# A nanobody against the bacterial UPF0102 protein UV26_C0029G0009

## The starting interface

The starting design is a 124-residue nanobody modelled against a loop and neighbouring surface of the bacterial UPF0102 protein UV26_C0029G0009. All structures and binding effects here are computed, and none is measured.

Target: MSTPIKKTGAEGEKIAERYLLSRGYKILKRNWFCYAGELDIVAFKHKLIFVEVKTLSRKVGEDPSVMLTRRKRLKWYHTSNYFLLRHWLLGADWRYDFVGVIKDGEKYLLKHYKNISIP

Starting binder: QVQLQESGGGLVQAGGSLRLSCAASGRTSSLYLMGWFRQAPGKEREFVAAVVLSSGRTYYADSVKGRFTISRDNAKNTVFLQMNSLKPEDTAVYYCAGRDRTSIGNVGDPALYWGKGTQVTVSS

Predicted complex (target, then binder):
Amino acid sequence: MSTPIKKTGAEGEKIAERYLLSRGYKILKRNWFCYAGELDIVAFKHKLIFVEVKTLSRKVGEDPSVMLTRRKRLKWYHTSNYFLLRHWLLGADWRYDFVGVIKDGEKYLLKHYKNISIP
Amino acid sequence: QVQLQESGGGLVQAGGSLRLSCAASGRTSSLYLMGWFRQAPGKEREFVAAVVLSSGRTYYADSVKGRFTISRDNAKNTVFLQMNSLKPEDTAVYYCAGRDRTSIGNVGDPALYWGKGTQVTVSS
């Protein structure tokens, strides 16, 4: 049975941020908002990386696309492009990553899915 | 390390055309993006157009799309803004801007290098 109690998104994002920092990523922005949507973490390691963080009750398989609808993926694409325009990073290299934070008893497990397809 | 110099501004009647130039000098090999912003009196500086220097890919603000064309001459380290079908609301100081590849991991001000600006005035 999956754990019914969910942590706040903020705690999961802090765990993801600490993981990314430990792996040599630079965190550029957290919880960046615009009219088109929200970006959980914007990071940099050789290129820009837009990171979506999700607190999960159980492990997700190798394909995180089941956690993102087509509408949500498109919204993420538009929001990230507005970020690039707003910060004048047009033409820079970027990718999309997904970080699942899984509560496992009193501990957290983390799964980092790199370079997922959006859209 | 990089200096940007605009030229080509002036007074023109509505419906007319102007061509702006921006020459880059100094350590230009690190530039990856050049373009134009504009600022009308009492308004915030706004994006107009940009070109990625390696690929030639262009971007335009919706308000100028179809009327303005940005282009580049990499041999001369120069970008151009061809402004056609000018309207009085295009009246502004136009600033050349450039972004260095080494600044990609440092978000902040939209551009690291700014020109001094050139006035464009479109009369009715």
């Amino acid at each position: 049975m999956s754990t019914p109690i969910k942590k706040t998104g903020a705690e999961g994002e802090k765990i993801a941020e600490r993981y990314l920092l430990s792996r040599g990523y630079k965190i550029l922005k957290r919880n960046w908002f615009c009219y088109a949507g929200e970006l959980d973490i914007v990071a940099f390691k050789h290129k820009l990386i837009f990171v979506e963080v999700k607190t999960l009750s159980r492990k997700v398989g190798e394909d995180p696309s089941v956690m993102l609808t087509r509408r949500k993926r498109l919204k993420w694409y538009h929001t990230s492009n507005y970020f690039l325009l707003r910060h004048w990073l047009l033409g820079a290299d970027w990718r999309y990553d997904f970080v699942g934070v899984i509560k496992d008893g009193e501990k957290y497990l983390l799964k980092h899915y790199k370079n997922i397809s959006i859209p | 390390q990089v200096q940007l110099q605009e030229s080509g501004g002036g007074l023109v009647q509505a419906g007319g055309s102007l061509r702006l130039s921006c020459a880059a000098s100094g350590r230009t090999s690190s530039l990856y993006l050049m373009g134009w912003f504009r600022q009308a009196p009492g308004k915030e500086r706004e994006f107009v157009a940009a070109v990625v220097l390696s690929s030639g890919r262009t971007y335009y603000a919706d308000s100028v799309k179809g009327r303005f064309t940005i282009s580049r001459d990499n041999a001369k380290n120069t970008v151009f803004l061809q402004m056609n079908s000018l309207k009085p609301e295009d009246t502004a100081v136009y600033y050349c801007a450039g972004r260095d590849r080494t600044s990609i991991g440092n978000v902040g001000d939209p551009a690291l290098y700014w020109g001094k600006g050139t006035q464009v005035t479109v009369s009715s």

Numbering runs sequentially along each chain, without an antibody scheme. Binder L33, F37, F47, A50, A97 and R99 surround the target's loop residue W88, while binder L33, F47 and Y59 meet target L90. Binder Y32 and R99 hydrogen-bond to the loop's backbone, and CDR3 residues 104 to 107 reach the adjoining strands and helix. Every mutation below is made in the binder, on the running best.

## CDR3 beside the target's helix

The binder with V107→L and G108→D is predicted to be a stronger hit than the starting design. L107 keeps valine's contacts with target L28, K29, F83 and H87, while D108 gives up glycine's faint touch on H87. Binder I104 also gains target A92. Leucine may fill its site better, but neither mutation is tested alone. Both are carried forward.

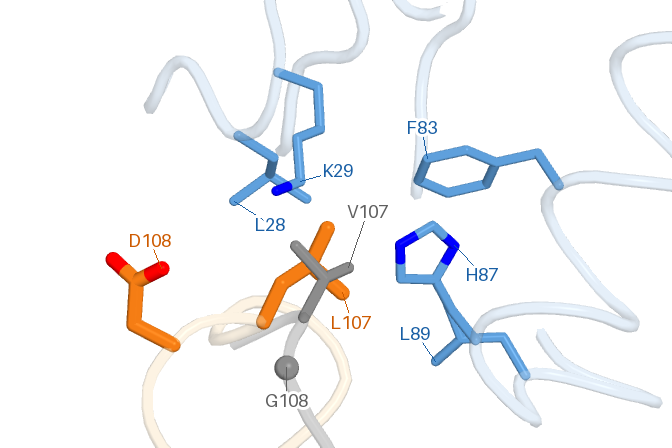
V107→L and G108→D near target L28, K29, F83 and H87, with old side chains gray, new ones orange and target residues blue. Throughout, dashed lines are the polar contacts of just the one model drawn; the text counts only contacts that most of the models share.

## CDR1 next to target W88

The G35→S variant is predicted to lose much of its affinity. Glycine just grazes target W88, and with serine the model cannot place the binder reliably. Even a small side chain may crowd the tryptophan.

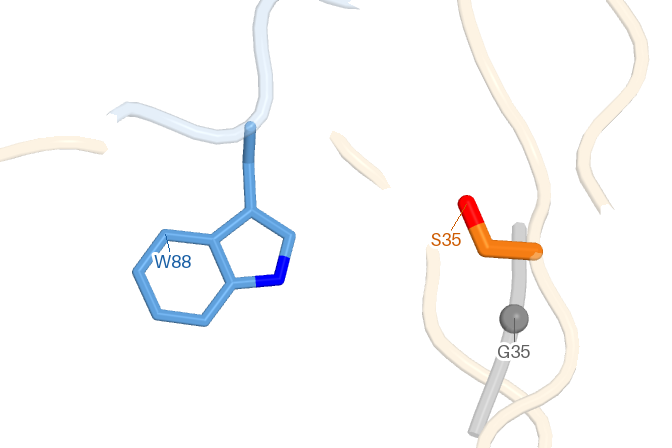
G35→S beside target W88.

Here G35→D is examined. Predicted binding is greatly diminished, again without a dependable pose. Aspartate would put both bulk and charge beside target W88, though the serine result suggests that bulk may be enough. Glycine stays.

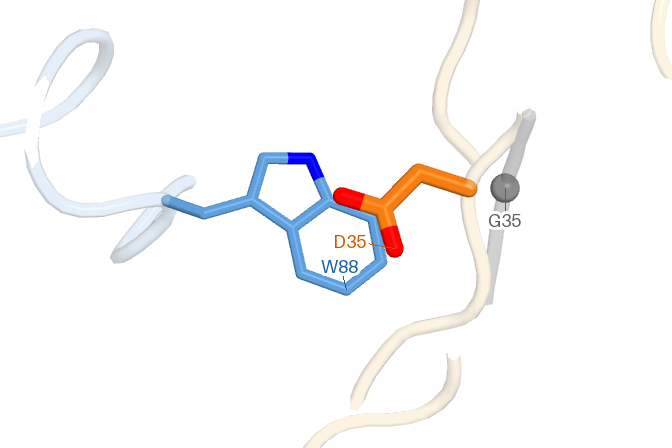
G35→D beside target W88, with the mutant laid onto the earlier design's pose.

## CDR3 along the target's strands

If the binder is given G105→I, it is expected to bind far worse. Glycine's backbone hydrogen bond to target K26 gives way to a side-chain contact with target F44. Binder Y32 and R99 also lose their bonds to target L90 and H87, respectively, suggesting that the disturbance spreads.

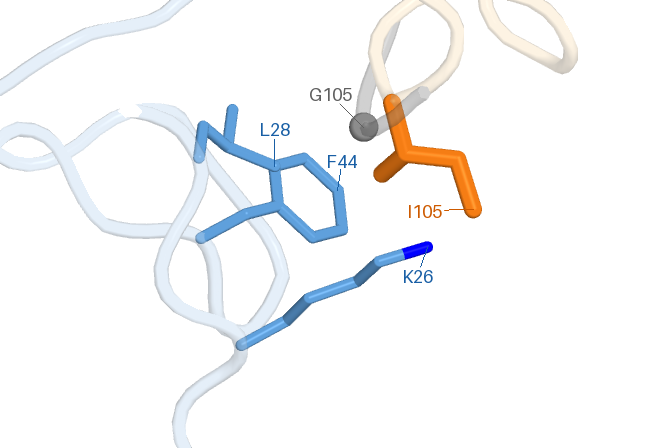
G105→I with target K26, L28 and F44.

Our model suggests that Y59→R with I104→L severely hinders recognition of the target. Y59 lies against target L90, and I104 against target F44, L48, L89 and A92, but the mutant has no reliable pose. Either the new charge or the altered branching could disrupt these nonpolar contacts.

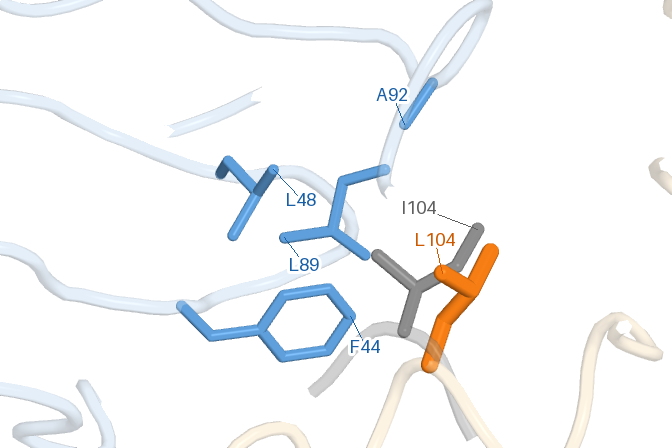
I104→L near target F44, L48, L89 and A92, with the mutant laid onto the earlier design's pose.

The binder with L107→R is a far weaker predicted hit than the running best. Of leucine's partners, arginine retains only target L28, and it comes close to the positively charged target R30. Lost packing and charge repulsion probably both contribute.

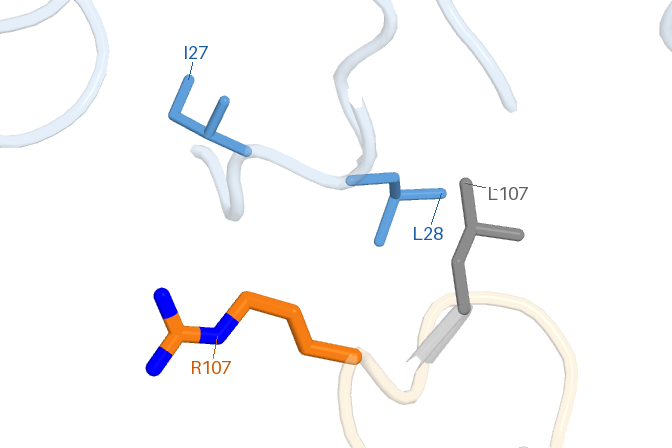
L107→R with target I27 and L28, with the old binder laid onto the new pose.

The G105→W variant loses affinity in the prediction. Like isoleucine, tryptophan trades the bond to target K26 for contact with target F44. Binder Y59 gains a hydrogen bond to the backbone of target G91, but R99 loses its bond to target H87, and I104 leaves target F44 and L48. Since tryptophan costs less than isoleucine, glycine's backbone freedom may matter more than size alone.

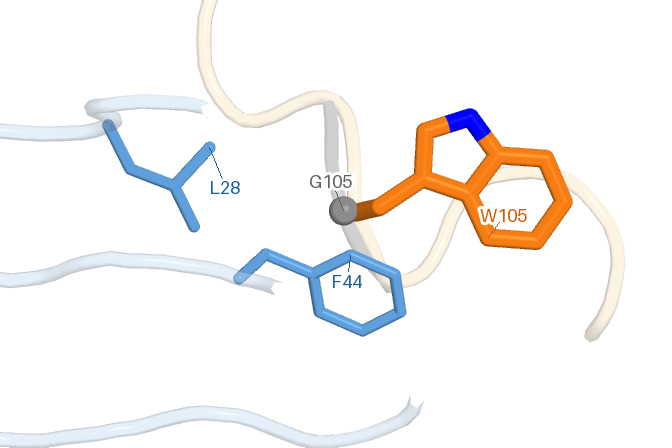
G105→W with target L28 and F44.

Here I104→F is examined. Modelled binding is diminished by it. Phenylalanine keeps target F44 and A92 but misses L48 and L89, and binder R99 loses its bond to target H87. A flat ring seems to fit this patch less well than branched isoleucine, which stays.

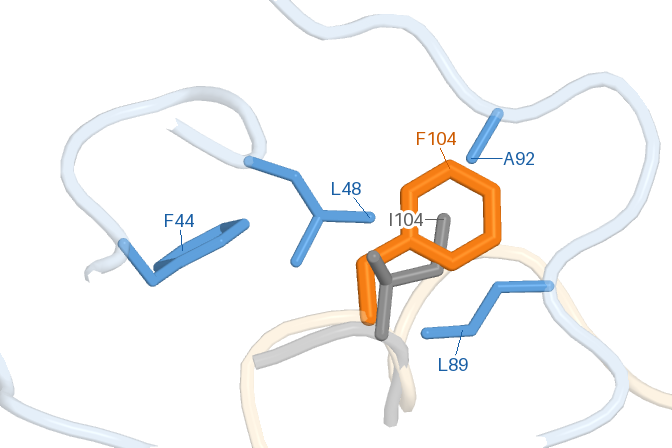
I104→F with target F44, L48, L89 and A92.

## Around the target's loop

If the binder is given Y32→P, it will likely bind far worse. Tyrosine hydrogen-bonds to the backbone of target L90 and rests against G91, whereas the proline mutant cannot be placed with confidence. Proline cannot donate a hydrogen bond and may also distort CDR1.

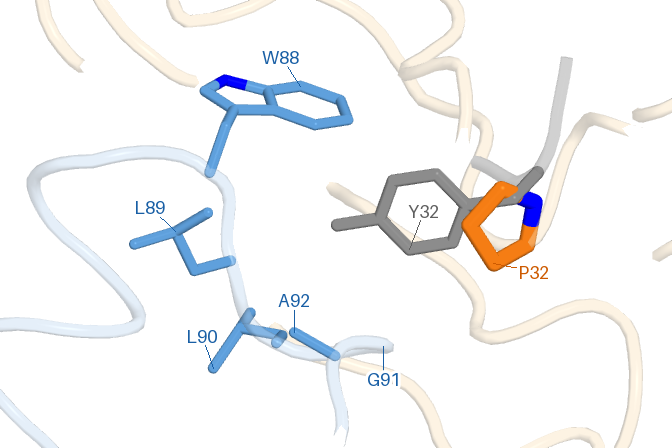
Y32→P beside the target loop from W88 to A92.

Our model suggests that L112→I enhances recognition of the target. Both side chains touch target W88, so the contacts do not explain the gain, though isoleucine's earlier branch might suit the ring's shape. This mutant becomes the running best.

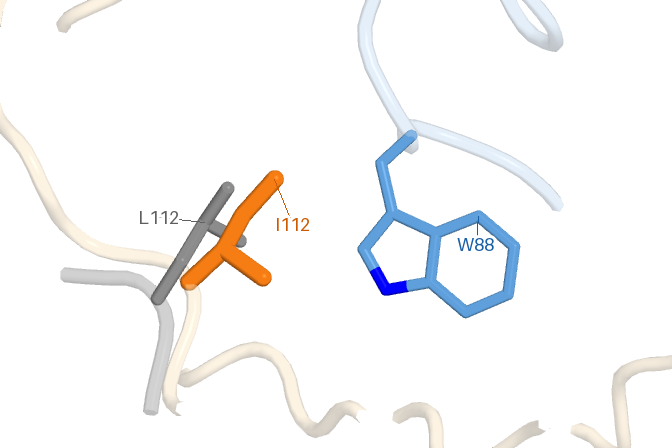
L112→I beside target W88.

The binder with L33→F is predicted to be a much weaker hit than the running best. Leucine meets both target W88 and L90, and phenylalanine leaves the pose uncertain. The larger, rigid ring may not fit between them.

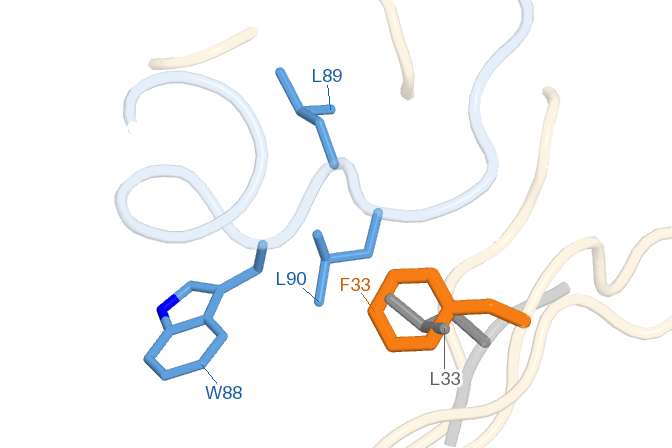
L33→F with target W88, L89 and L90.

## The edges of the site

The P110→D variant gains predicted affinity. Neither residue consistently touches the target, so direct contacts offer no explanation. A change in CDR3 flexibility or overall charge is possible. D110 joins the running best.

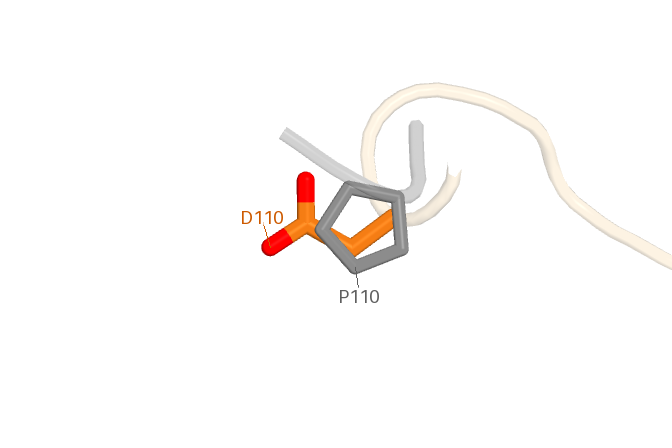
P110→D, with no target residue close enough to be drawn.

Here Y32→K is examined. Computed binding is sharply diminished. Lysine loses the hydrogen bond to target L90 and only brushes G91. A flexible, charged chain appears to be a poor substitute for tyrosine's ring and hydroxyl.

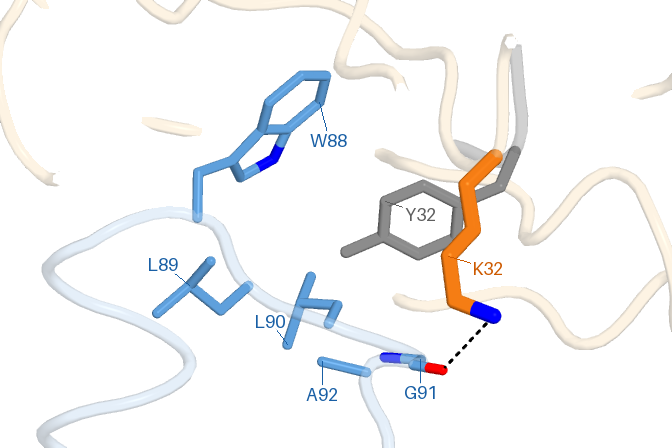
Y32→K beside the target loop from W88 to A92.

If the binder is given V52→T and R101→S, it is expected to bind about as well as before. Threonine, similar in shape to valine, skims target L90 and G91 just as lightly, and neither residue at 101 holds a contact. These positions seem tolerant, but the pair is not carried forward.

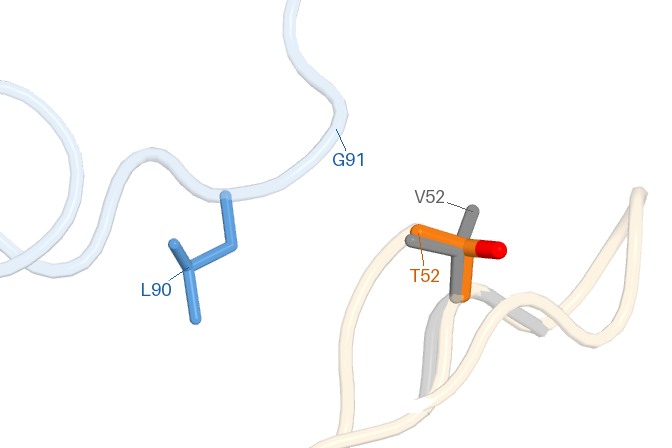
V52→T near target L90 and G91.

## Binder residues facing the loop and strands

Our model suggests that A50→Y strongly hinders recognition. Alanine's methyl group sits against target W88, and the tyrosine mutant finds no convincing pose. The added ring probably takes space the tryptophan needs.

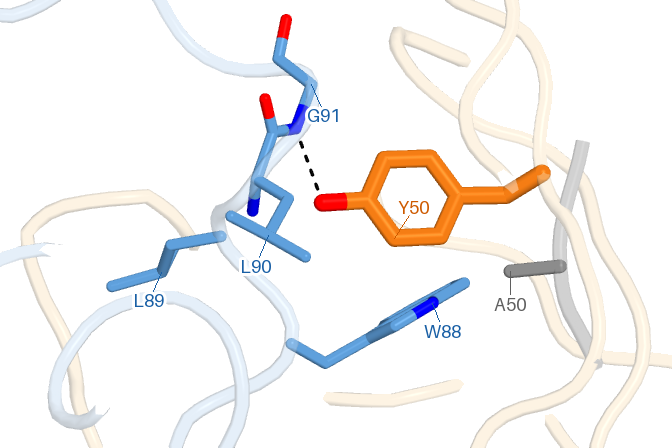
A50→Y beside the target loop from W88 to G91.

The binder with R99→Y is a far weaker predicted hit than the running best. Arginine hydrogen-bonds to the backbone of target H87 and W88 while lying along W88 and L89. With tyrosine the pose is unresolved, plausibly because it cannot reproduce arginine's reach and multiple hydrogen-bond donors.

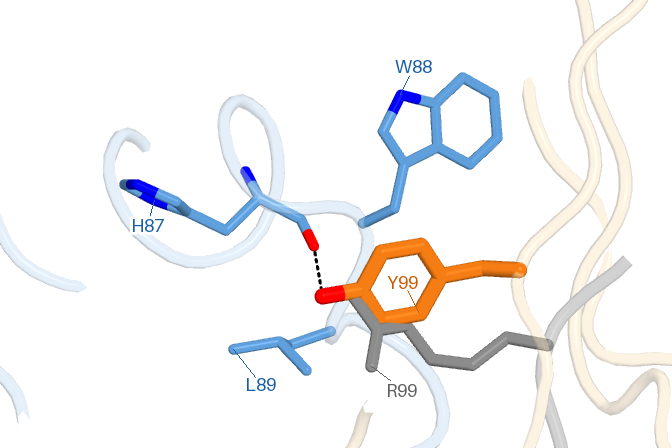
R99→Y with target H87, W88 and L89.

The variant with G35→L and G105→L loses a great deal of predicted affinity and has no trustworthy pose. It replaces the glycine beside target W88 and the one bonded to target K26. Other substitutions at each position were costly alone, so either could be responsible.

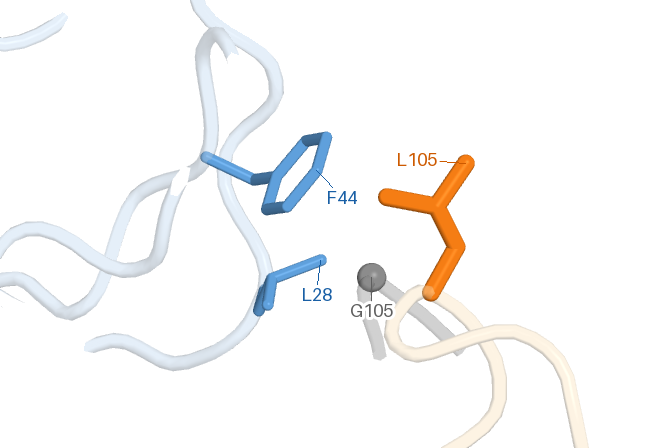
G105→L near target L28 and F44.

Here Y32→W is examined. Predicted binding is diminished, though less than with proline or lysine. Tryptophan spreads across target L89, L90, G91 and A92 but lacks the hydrogen bond to L90. Broader packing apparently makes up only part of that loss, so tyrosine stays.

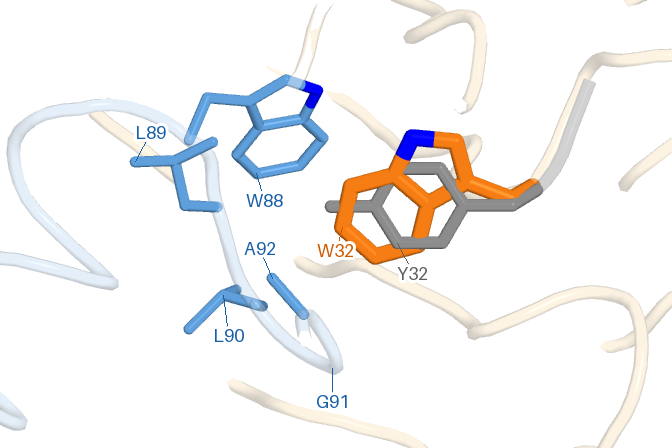
Y32→W beside the target loop from W88 to A92.

## What this target wants from a binder

The best design overall carries V107→L, G108→D, P110→D and L112→I. It is predicted to bind far better than the start, with moderate confidence in the modelled interface.

Final binder: QVQLQESGGGLVQAGGSLRLSCAASGRTSSLYLMGWFRQAPGKEREFVAAVVLSSGRTYYADSVKGRFTISRDNAKNTVFLQMNSLKPEDTAVYYCAGRDRTSIGNLDDDAIYWGKGTQVTVSS

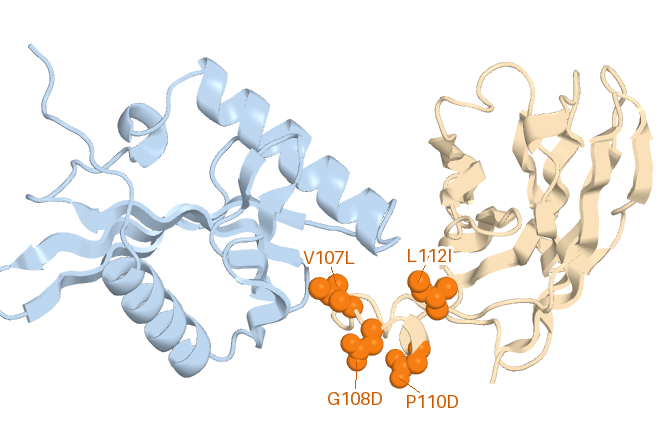
The whole final complex, with the target pale blue, the binder pale orange and side chains that differ from the start as orange spheres.

The predictions favor a roomy, largely nonpolar pocket for target W88, with small binder residues at G35 and A50, leucine at 33 and isoleucine at 112. Binder F37, F47 and A97 also line it, though they are never varied. The target loop's backbone wants hydrogen-bond partners, supplied by binder Y32 and R99.

Along the target's strands and helix, the predictions favor binder I104 against the nonpolar patch, G105 bonded to target K26, and leucine at 107. Aspartate is favored at binder 110 and accompanies a gain at 108, neither through a lasting contact.

The modelled results argue against adding bulk at binder 33, 35 or 50, giving 105 a side chain, putting arginine at 107 near target R30, or trading backbone hydrogen bonds for extra nonpolar contact.